Q: The target is a DUF3820 family protein: MTDIEREDFRNLLGEIGKMRMPFGKYGPAGVPPRGMPIYDLPPEYLSWFKQRGFPKGRLGELLAVVCEIKDVGMDMVFDPLREANGGRVTYRVKRPRERNFPDSGE

The starting minibinder is: SEEEEEELEEEIERLVRQIIRLLRRIKRNKNSPSSKRFVKRMEMALPAIMQRKMPKRMVVILLFLLLNNVKQYIREHMGEDEEEEEEEQ

Predicted structure:
Amino acid sequence: MTDIEREDFRNLLGEIGKMRMPFGKYGPAGVPPRGMPIYDLPPEYLSWFKQRGFPKGRLGELLAVVCEIKDVGMDMVFDPLREANGGRVTYRVKRPRERNFPDSGE
Amino acid sequence: SEEEEEELEEEIERLVRQIIRLLRRIKRNKNSPSSKRFVKRMEMALPAIMQRKMPKRMVVILLFLLLNNVKQYIREHMGEDEEEEEEEQ
Repeated sequence: MTDIEREDFRNLLGEIGKMRMPFGKYGPAGVPPRGMPIYDLPPEYLSWFKQRGFPKGRLGELLAVVCEIKDVGMDMVFDPLREANGGRVTYRVKRPRERNFPDSGE
Repeated sequence: SEEEEEELEEEIERLVRQIIRLLRRIKRNKNSPSSKRFVKRMEMALPAIMQRKMPKRMVVILLFLLLNNVKQYIREHMGEDEEEEEEEQ
């Protein structure tokens, strides 16, 4: 039991790193081509889910964890993922000179 | 159950001790402004986690992620030999 839970925790950051928002304004339609990595979702967007309920399934579980991580000031734990990830342009270092974040998904 | 809660509490205590030990090691071996900012952020996150009203399972998750972040910092800035030496002892 405990060993299985430890493996789940050890793999958790990897799962968060692979997960992209599959719908909504930060999904593929709003943030093409693959949607926004969930670790880069705005805290206010995650708070909106927290009030209404996170999606069912693994996506919702991971969103809840990301939400709590950001709420306790631990967003920097995602920095290795950002460095390794060839994903969306955000405020990450060594990316475009501008640090624009698409809020509305134009 | 009470036994599951006690196991979670023990795990929390182990994680906190390990985080503190590694942060203390960073302070002893790195004395740059960037390392001090990193340590300060980690030390501020600990009470933020412990003071929030959330399930102990979530506390364990957050502490585990914090611990992994500290380990990664050590790996990148203090060399794998120090990280491996402590882990593989």

A: All structures and changes in binding discussed here are computed predictions, not measurements.

Q: What does the binder mutation L15Y do in the first trial?

A: Leu15, in the binder's first helix, has no steady contact with the target. The variant is superior by the score and becomes the parent sequence, the base for further mutations. Tyr15 has no steady contact either, though binder Arg52 now packs against target Asp71. The contacts don't clearly explain the gain.

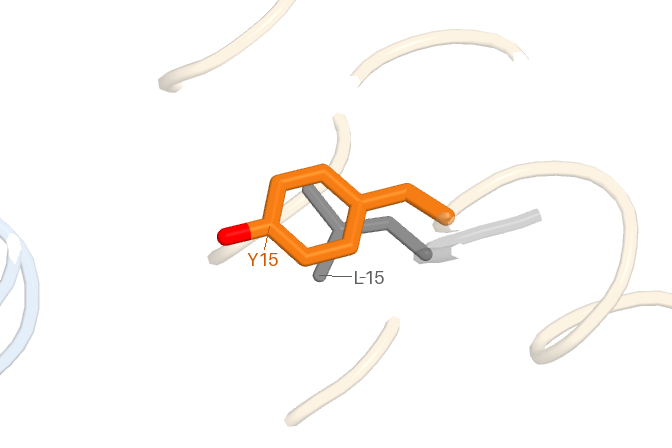
L15Y, with the old side chain gray and the new one orange; target residues, blue in close-ups, are too distant to appear here. Here and below, any dashes link polar atoms that lie close in one sampled model; only those that persist from model to model count as bonds in the text.

Q: What about N69Y, in the third helix?

A: Binder Asn69 rests against target Val77. The calculation favors tyrosine, and it is kept. The ring reaches both Met76 and Val77 on the target, probably covering this nonpolar patch better than a small amide can.

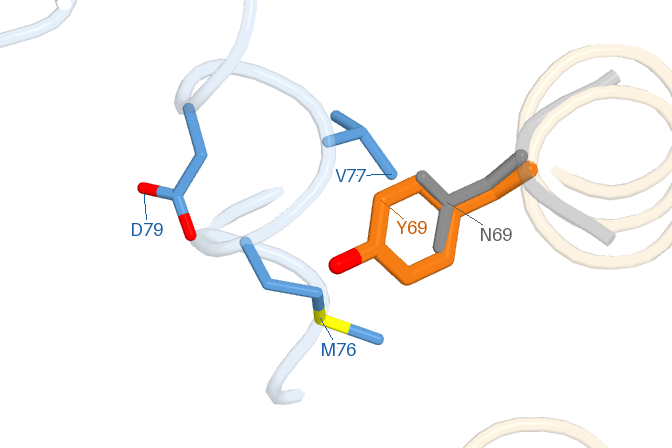
N69Y beside target Met76, Val77 and Asp79.

Q: How do F64K and L66S fare together?

A: In the binder's third helix, Phe64 touches target Arg6, Phe9 and Arg10, and Leu66 touches target Met74. The pair is far inferior by the score and is dropped. Lys64 retains only target Phe9, while Ser66 still meets Met74. Losing hydrophobic bulk is the likely cost, though either mutation could be responsible.

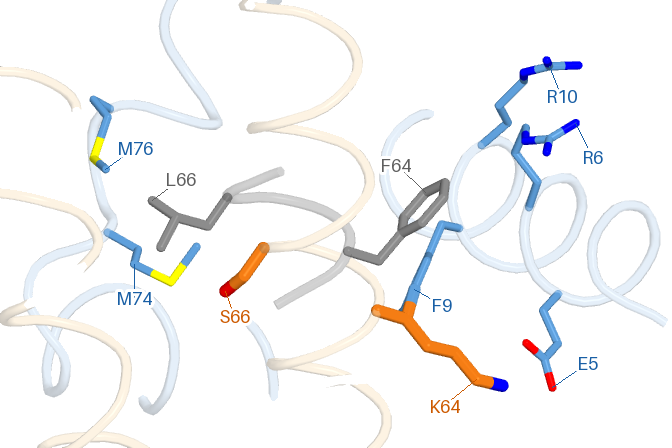
F64K and L66S with target residues including Arg6, Phe9, Arg10 and Met74.

Q: And I49T, in the second helix?

A: Binder Ile49 lies against target Val72 and Met74. Threonine underperforms badly in silico, so isoleucine stays. The new side chain only grazes those two residues, which suggests it is too small and polar for this greasy spot.

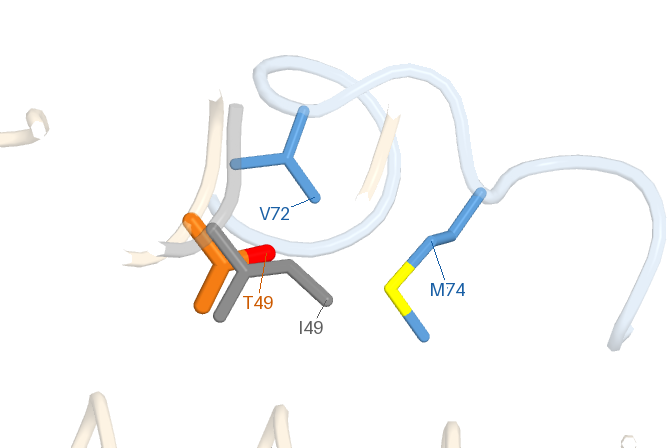
I49T next to target Val72 and Met74.

Q: Does M54L make a difference?

A: Met54, in a binder loop, just brushes target Glu68 and Val72. The score is essentially level, and the parent sequence stands. Leu54 settles against target Glu68, while binder Arg52 loses target Val72, so small gains and losses may cancel.

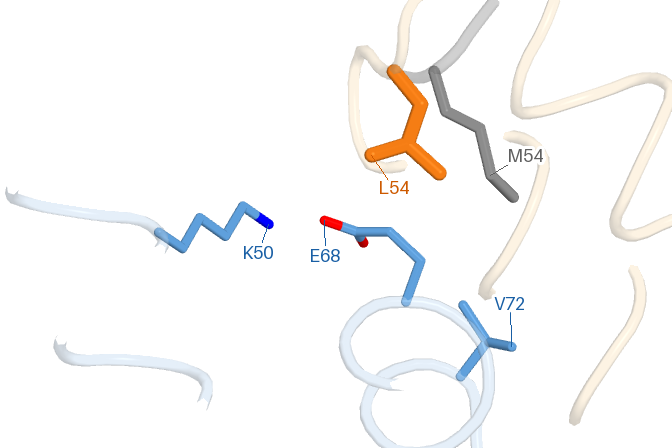
M54L near target Lys50, Glu68 and Val72.

Q: The next trial pairs R52K with V60A. What happens?

A: Binder loop residue Arg52 forms salt bridges with target Glu68 and Asp71 and touches Val72, close to the like charge of target Lys50. Binder Val60 contacts target Met1 and Phe9. The pair outperforms the parent sequence in silico, and both are carried forward. Lys52 keeps the salt bridges but leaves Val72, and Ala60 keeps only Phe9. No new contact accounts for the improvement, and neither mutation can be credited alone.

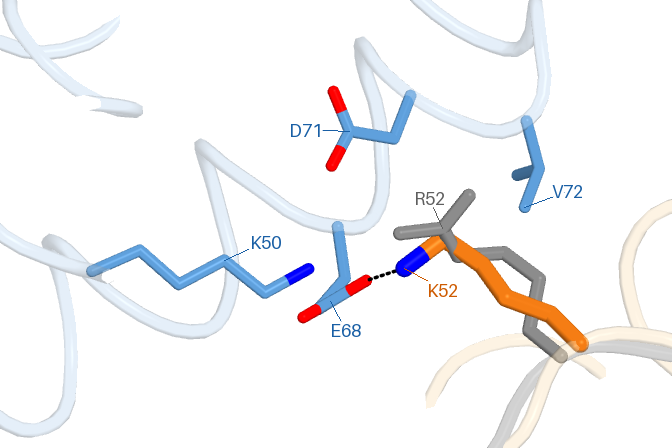
R52K among target Lys50, Glu68, Asp71 and Val72.

Q: What about K52F, M58F and A60L?

A: Binder Lys52 pairs with the two target acids, Met58 sits on target Ala64, Val65 and Glu68, and Ala60 meets target Phe9. The calculation strongly disfavors this set, and it is discarded. The binder can't be placed reliably, so its new contacts are unknown. Phenylalanine cannot form salt bridges, and the added bulk may crowd the interface.

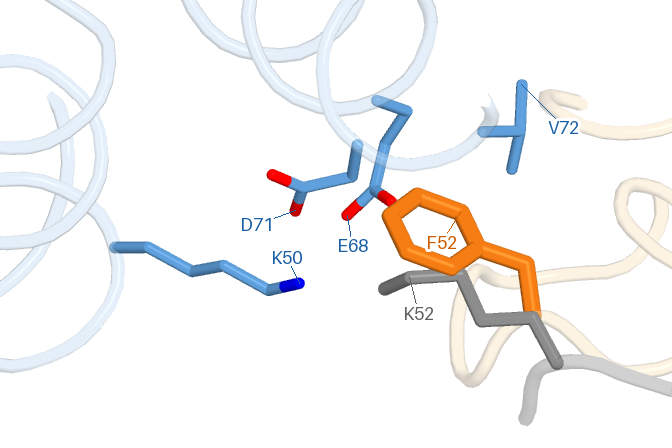
K52F overlaid on the parent sequence's pose, with target Lys50, Glu68, Asp71 and Val72.

Q: And A48F, I49Y and K52W?

A: Binder Ala48 and Ile49 share target Val72, with Ile49 also on Met74, while Lys52 bridges to target Glu68 and Asp71. This variant is far inferior by the score and isn't kept. No dependable binding arrangement emerges. Three aromatic rings may not fit around Val72, and the positive charge facing the acids is gone.

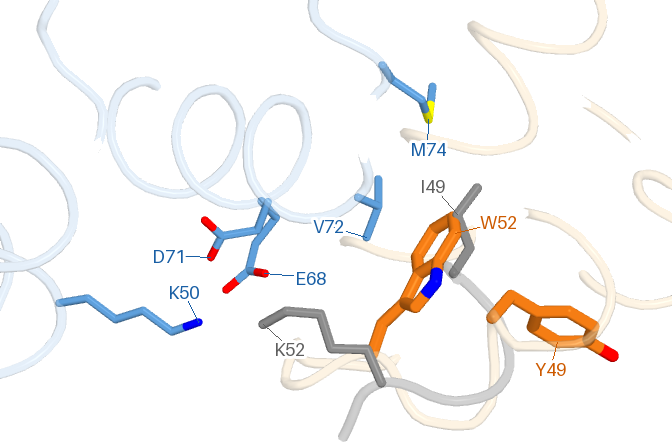
K52W and I49Y overlaid on the parent sequence's pose, with target Glu68, Asp71, Val72 and Met74.

Q: What comes of R41Q, M50L and L65I?

A: Arg41 and Met50, in the binder's second helix, have no lasting contacts, and Leu65, in the third, touches target Leu13 and Ile69. The combination is favored by the calculation and becomes the parent sequence. Gln41 rests on target Met76, Leu50 stays out of contact, and Ile65 keeps target Leu13 while trading Ile69 for Met74 and Val77. Better coverage of the methionine patch may help, but the three effects can't be separated.

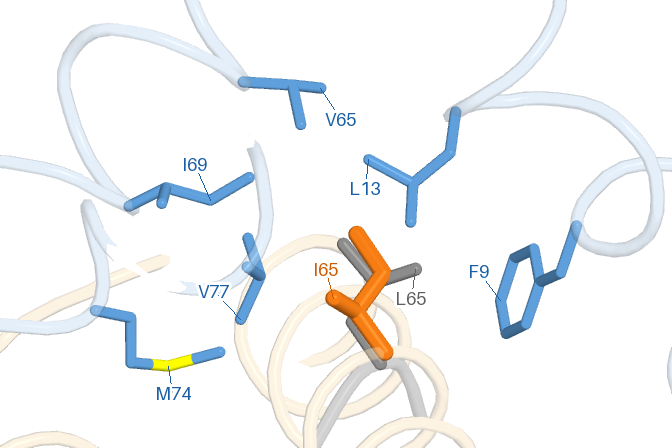
L65I with target residues including Leu13, Ile69, Met74 and Val77.

Q: How does K71H do?

A: Lys71, in the binder's third helix, has no regular partner on the target. Histidine is inferior by the score, so lysine remains. His71 finds no partner either, leaving the decline unexplained.

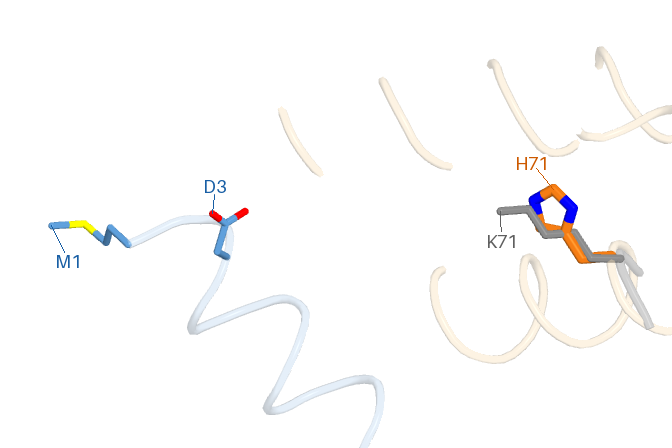
K71H with target Met1 and Asp3.

Q: And K71T, at the same position?

A: It replaces the same noncontacting lysine. The calculation rates it about equal to the parent sequence, and it isn't adopted. Thr71 also makes no steady contact, and its tolerance suggests that losing the charge doesn't by itself explain the histidine result.

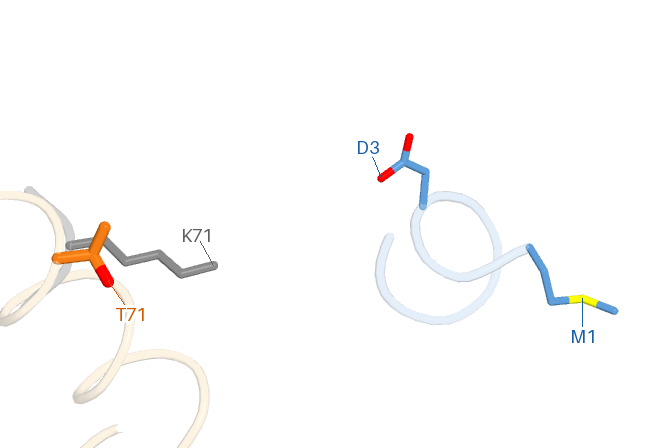
K71T with target Met1 and Asp3.

Q: What about L8I with Y15N, both in the first helix?

A: Binder Leu8 skims target Arg6, and Tyr15 now lightly touches target Arg6 and Phe9. The pair underperforms in silico and is set aside. Neither new residue holds a contact. Given the earlier gain from L15Y, the ring may be useful at the interface's edge, although L8I could also contribute.

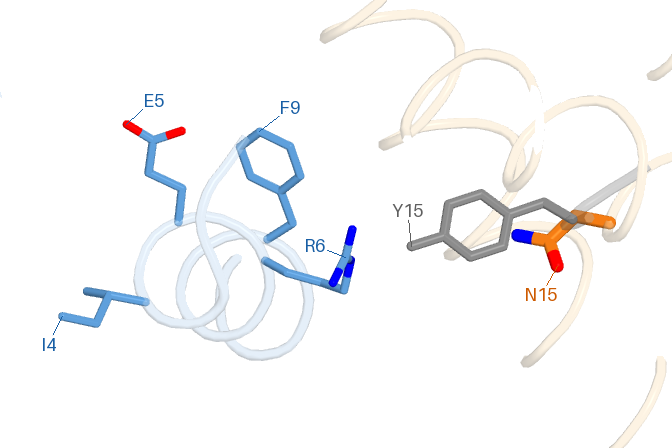
Y15N near target Ile4, Glu5, Arg6 and Phe9.

Q: How do A48L, L66T and K71Q compare with the parent sequence?

A: Binder Ala48 touches target Val72, Leu66 touches target Met74, and Lys71 has no steady partner. The set is heavily disfavored by the calculation and dropped. Leu48 and Thr66 keep those partners and Gln71 gains none, but binder Ile49 and Ile65 lose target Met74, and Gln41 loses target Met76. Extra bulk at 48 or a shorter, polar residue at 66 may disturb the packing around the methionines.

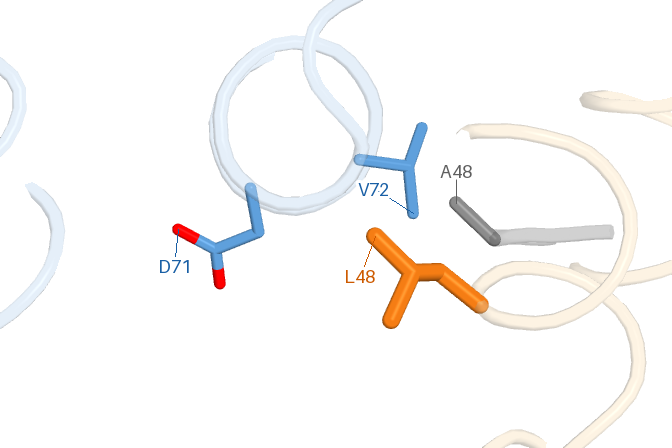
A48L beside target Asp71 and Val72.

Q: What if L66T comes with L8K and E83Y instead?

A: Binder Leu66 lies on target Met74, Leu8 grazes target Arg6, and loop residue Glu83 has no stable contact. This variant also falls far below the parent sequence by the score and isn't kept. Thr66 still meets Met74, and Lys8 and Tyr83 engage nothing. The binder shifts, breaking its Arg57 salt bridge to target Asp8 and its Ile49 contact with Met74. L66T is the shared suspect in these two trials, though neither isolates it.

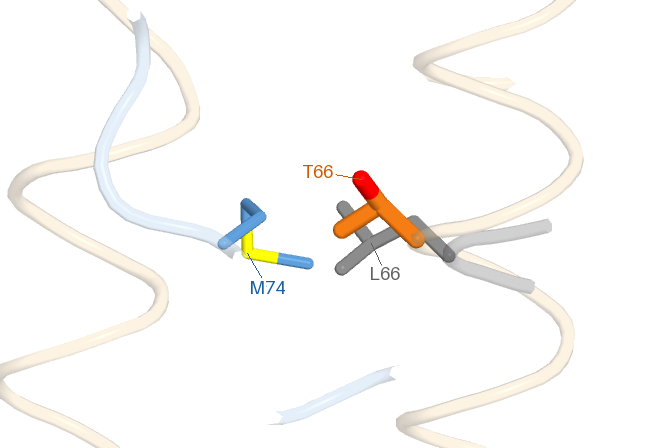
L66T against target Met74.

Q: What do I49V and I61V do together?

A: Binder Ile49 covers target Val72 and Met74, and Ile61, in the third helix, covers target Phe9 and Leu12. There is little change in silico, and both isoleucines stay. Val49 holds only Val72, and Val61 only Phe9. Valine resembles threonine in size, so the earlier I49T penalty probably owes more to polarity than to shortening.

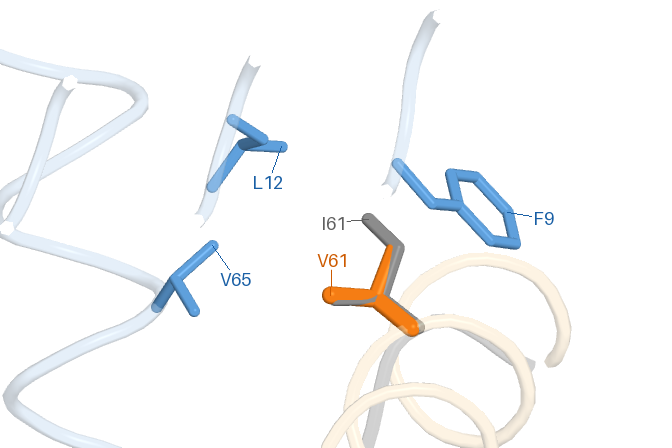
I61V with target Phe9, Leu12 and Val65.

Q: And I49H on its own?

A: Again the binder's isoleucine starts against target Val72 and Met74. Histidine is sharply disfavored by the calculation and is not retained. The predicted placement is too uncertain to give contacts, but a polar ring plausibly suits these nonpolar neighbors poorly.

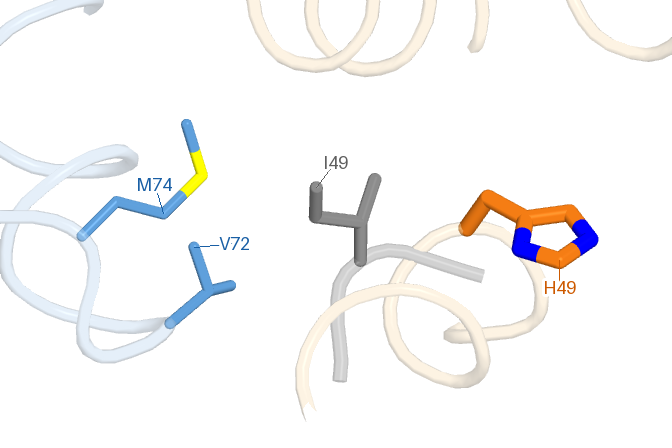
I49H overlaid on the parent sequence's pose, with target Val72 and Met74.

Q: What happens with E11A, I49M and Y69V?

A: Glu11, in the binder's first helix, forms a salt bridge with target Arg6. Binder Ile49 contacts target Val72 and Met74, and Tyr69 spans target Met76 and Val77. The trio underperforms by a wide margin in silico and is discarded. The binder moves: Ala11 merely brushes target Glu5, Met49 keeps only Val72, and Val69 only Val77. The lost salt bridge and thinner hydrophobic coverage may both matter.

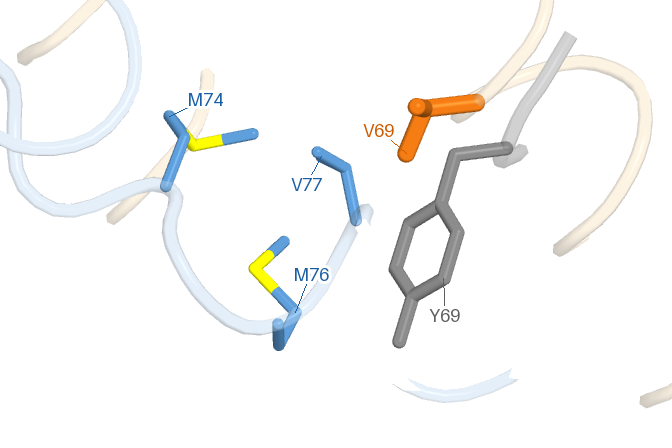
Y69V near target Met74, Met76 and Val77.

Q: What about E7Q, L62K and F64M?

A: Binder Glu7 hardly reaches target Arg6. Leu62, in the third helix, nestles against target Glu68, Ile69 and Val72, and Phe64 against target Glu5, Phe9 and Arg10. The variant is greatly inferior by the score, so the parent sequence stands. There is no trustworthy structure of the complex to inspect. Burying a charge beside Ile69 and Val72 could be costly despite the nearby acid, as could losing the ring at 64.

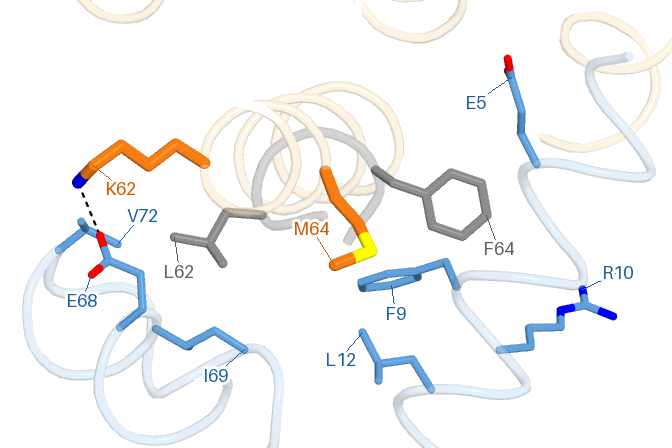
F64M and L62K with target residues including Phe9, Arg10, Glu68, Ile69 and Val72.

Q: And L22D, L66Q and K71Q?

A: Of these binder residues, only Leu66 steadily touches the target, at Met74. The calculation disfavors the set, and it is dropped. Gln66 still reaches Met74, while Asp22 and Gln71 have no partners. Binder Ile65 loses Met74, and Arg57 loses its salt bridge to target Asp8. The penalty is milder than in trials with serine or threonine at 66, perhaps because glutamine is longer, but the accompanying mutations differ.

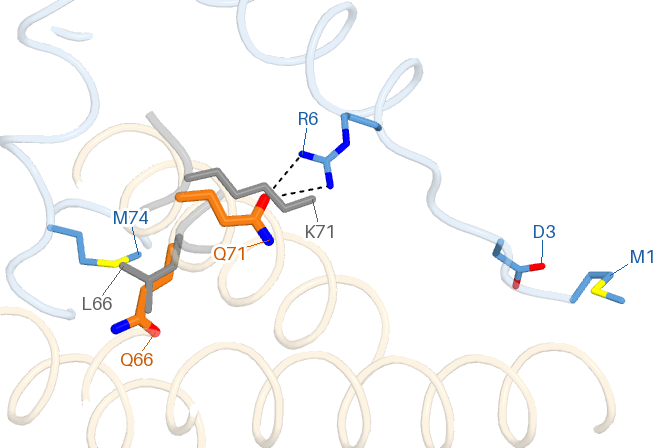
L66Q and K71Q with target Met1, Asp3, Arg6 and Met74.

Q: Which design comes out best overall?

A: The one carrying L15Y, R41Q, M50L, R52K, V60A, L65I and N69Y. It is far superior to the starting design by the score, and its interface is predicted with confidence.

Its sequence is: SEEEEEELEEEIERYVRQIIRLLRRIKRNKNSPSSKRFVKQMEMALPAILQKKMPKRMVAILLFILLNYVKQYIREHMGEDEEEEEEEQ

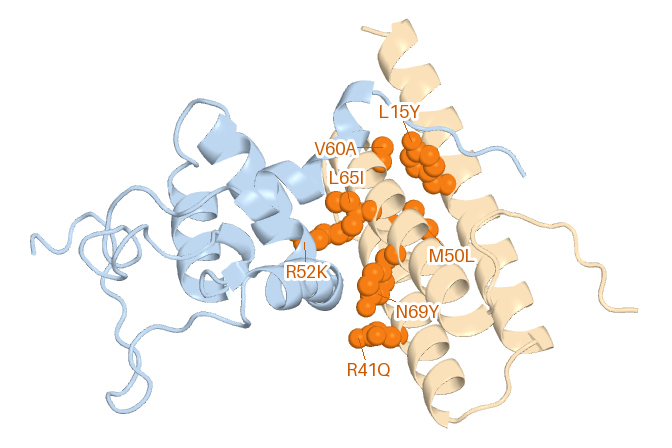
The final complex, with the target pale blue, the binder pale orange and side chains that differ from the start as orange spheres.

Q: What does this target want from a binder?

A: The predictions favor a hydrophobic face built from the binder's second and third helices. Binder Ala48, Ile49, Leu62, Ile65 and Leu66 cover the target's Ile69, Val72 and Met74. Position 49 does best with a branched, nonpolar side chain, isoleucine or apparently valine. Tyrosine at 69 extends that face over target Met76 and Val77, while binder Ala60, Ile61 and Phe64 surround target Phe9. Tyrosine at 15 is also favored, despite little direct contact.

Around this core, the favored design has complementary charges: binder Lys52 with target Glu68 and Asp71, binder Arg57 with target Asp8, and binder Glu11 with target Arg6.

The clearest thing to avoid in the predictions is a polar residue at 49. Polar or charged residues at 62, 64 and 66, aromatics at 52 and extra bulk at 48 also look unfavorable, though that evidence comes only from combined mutations.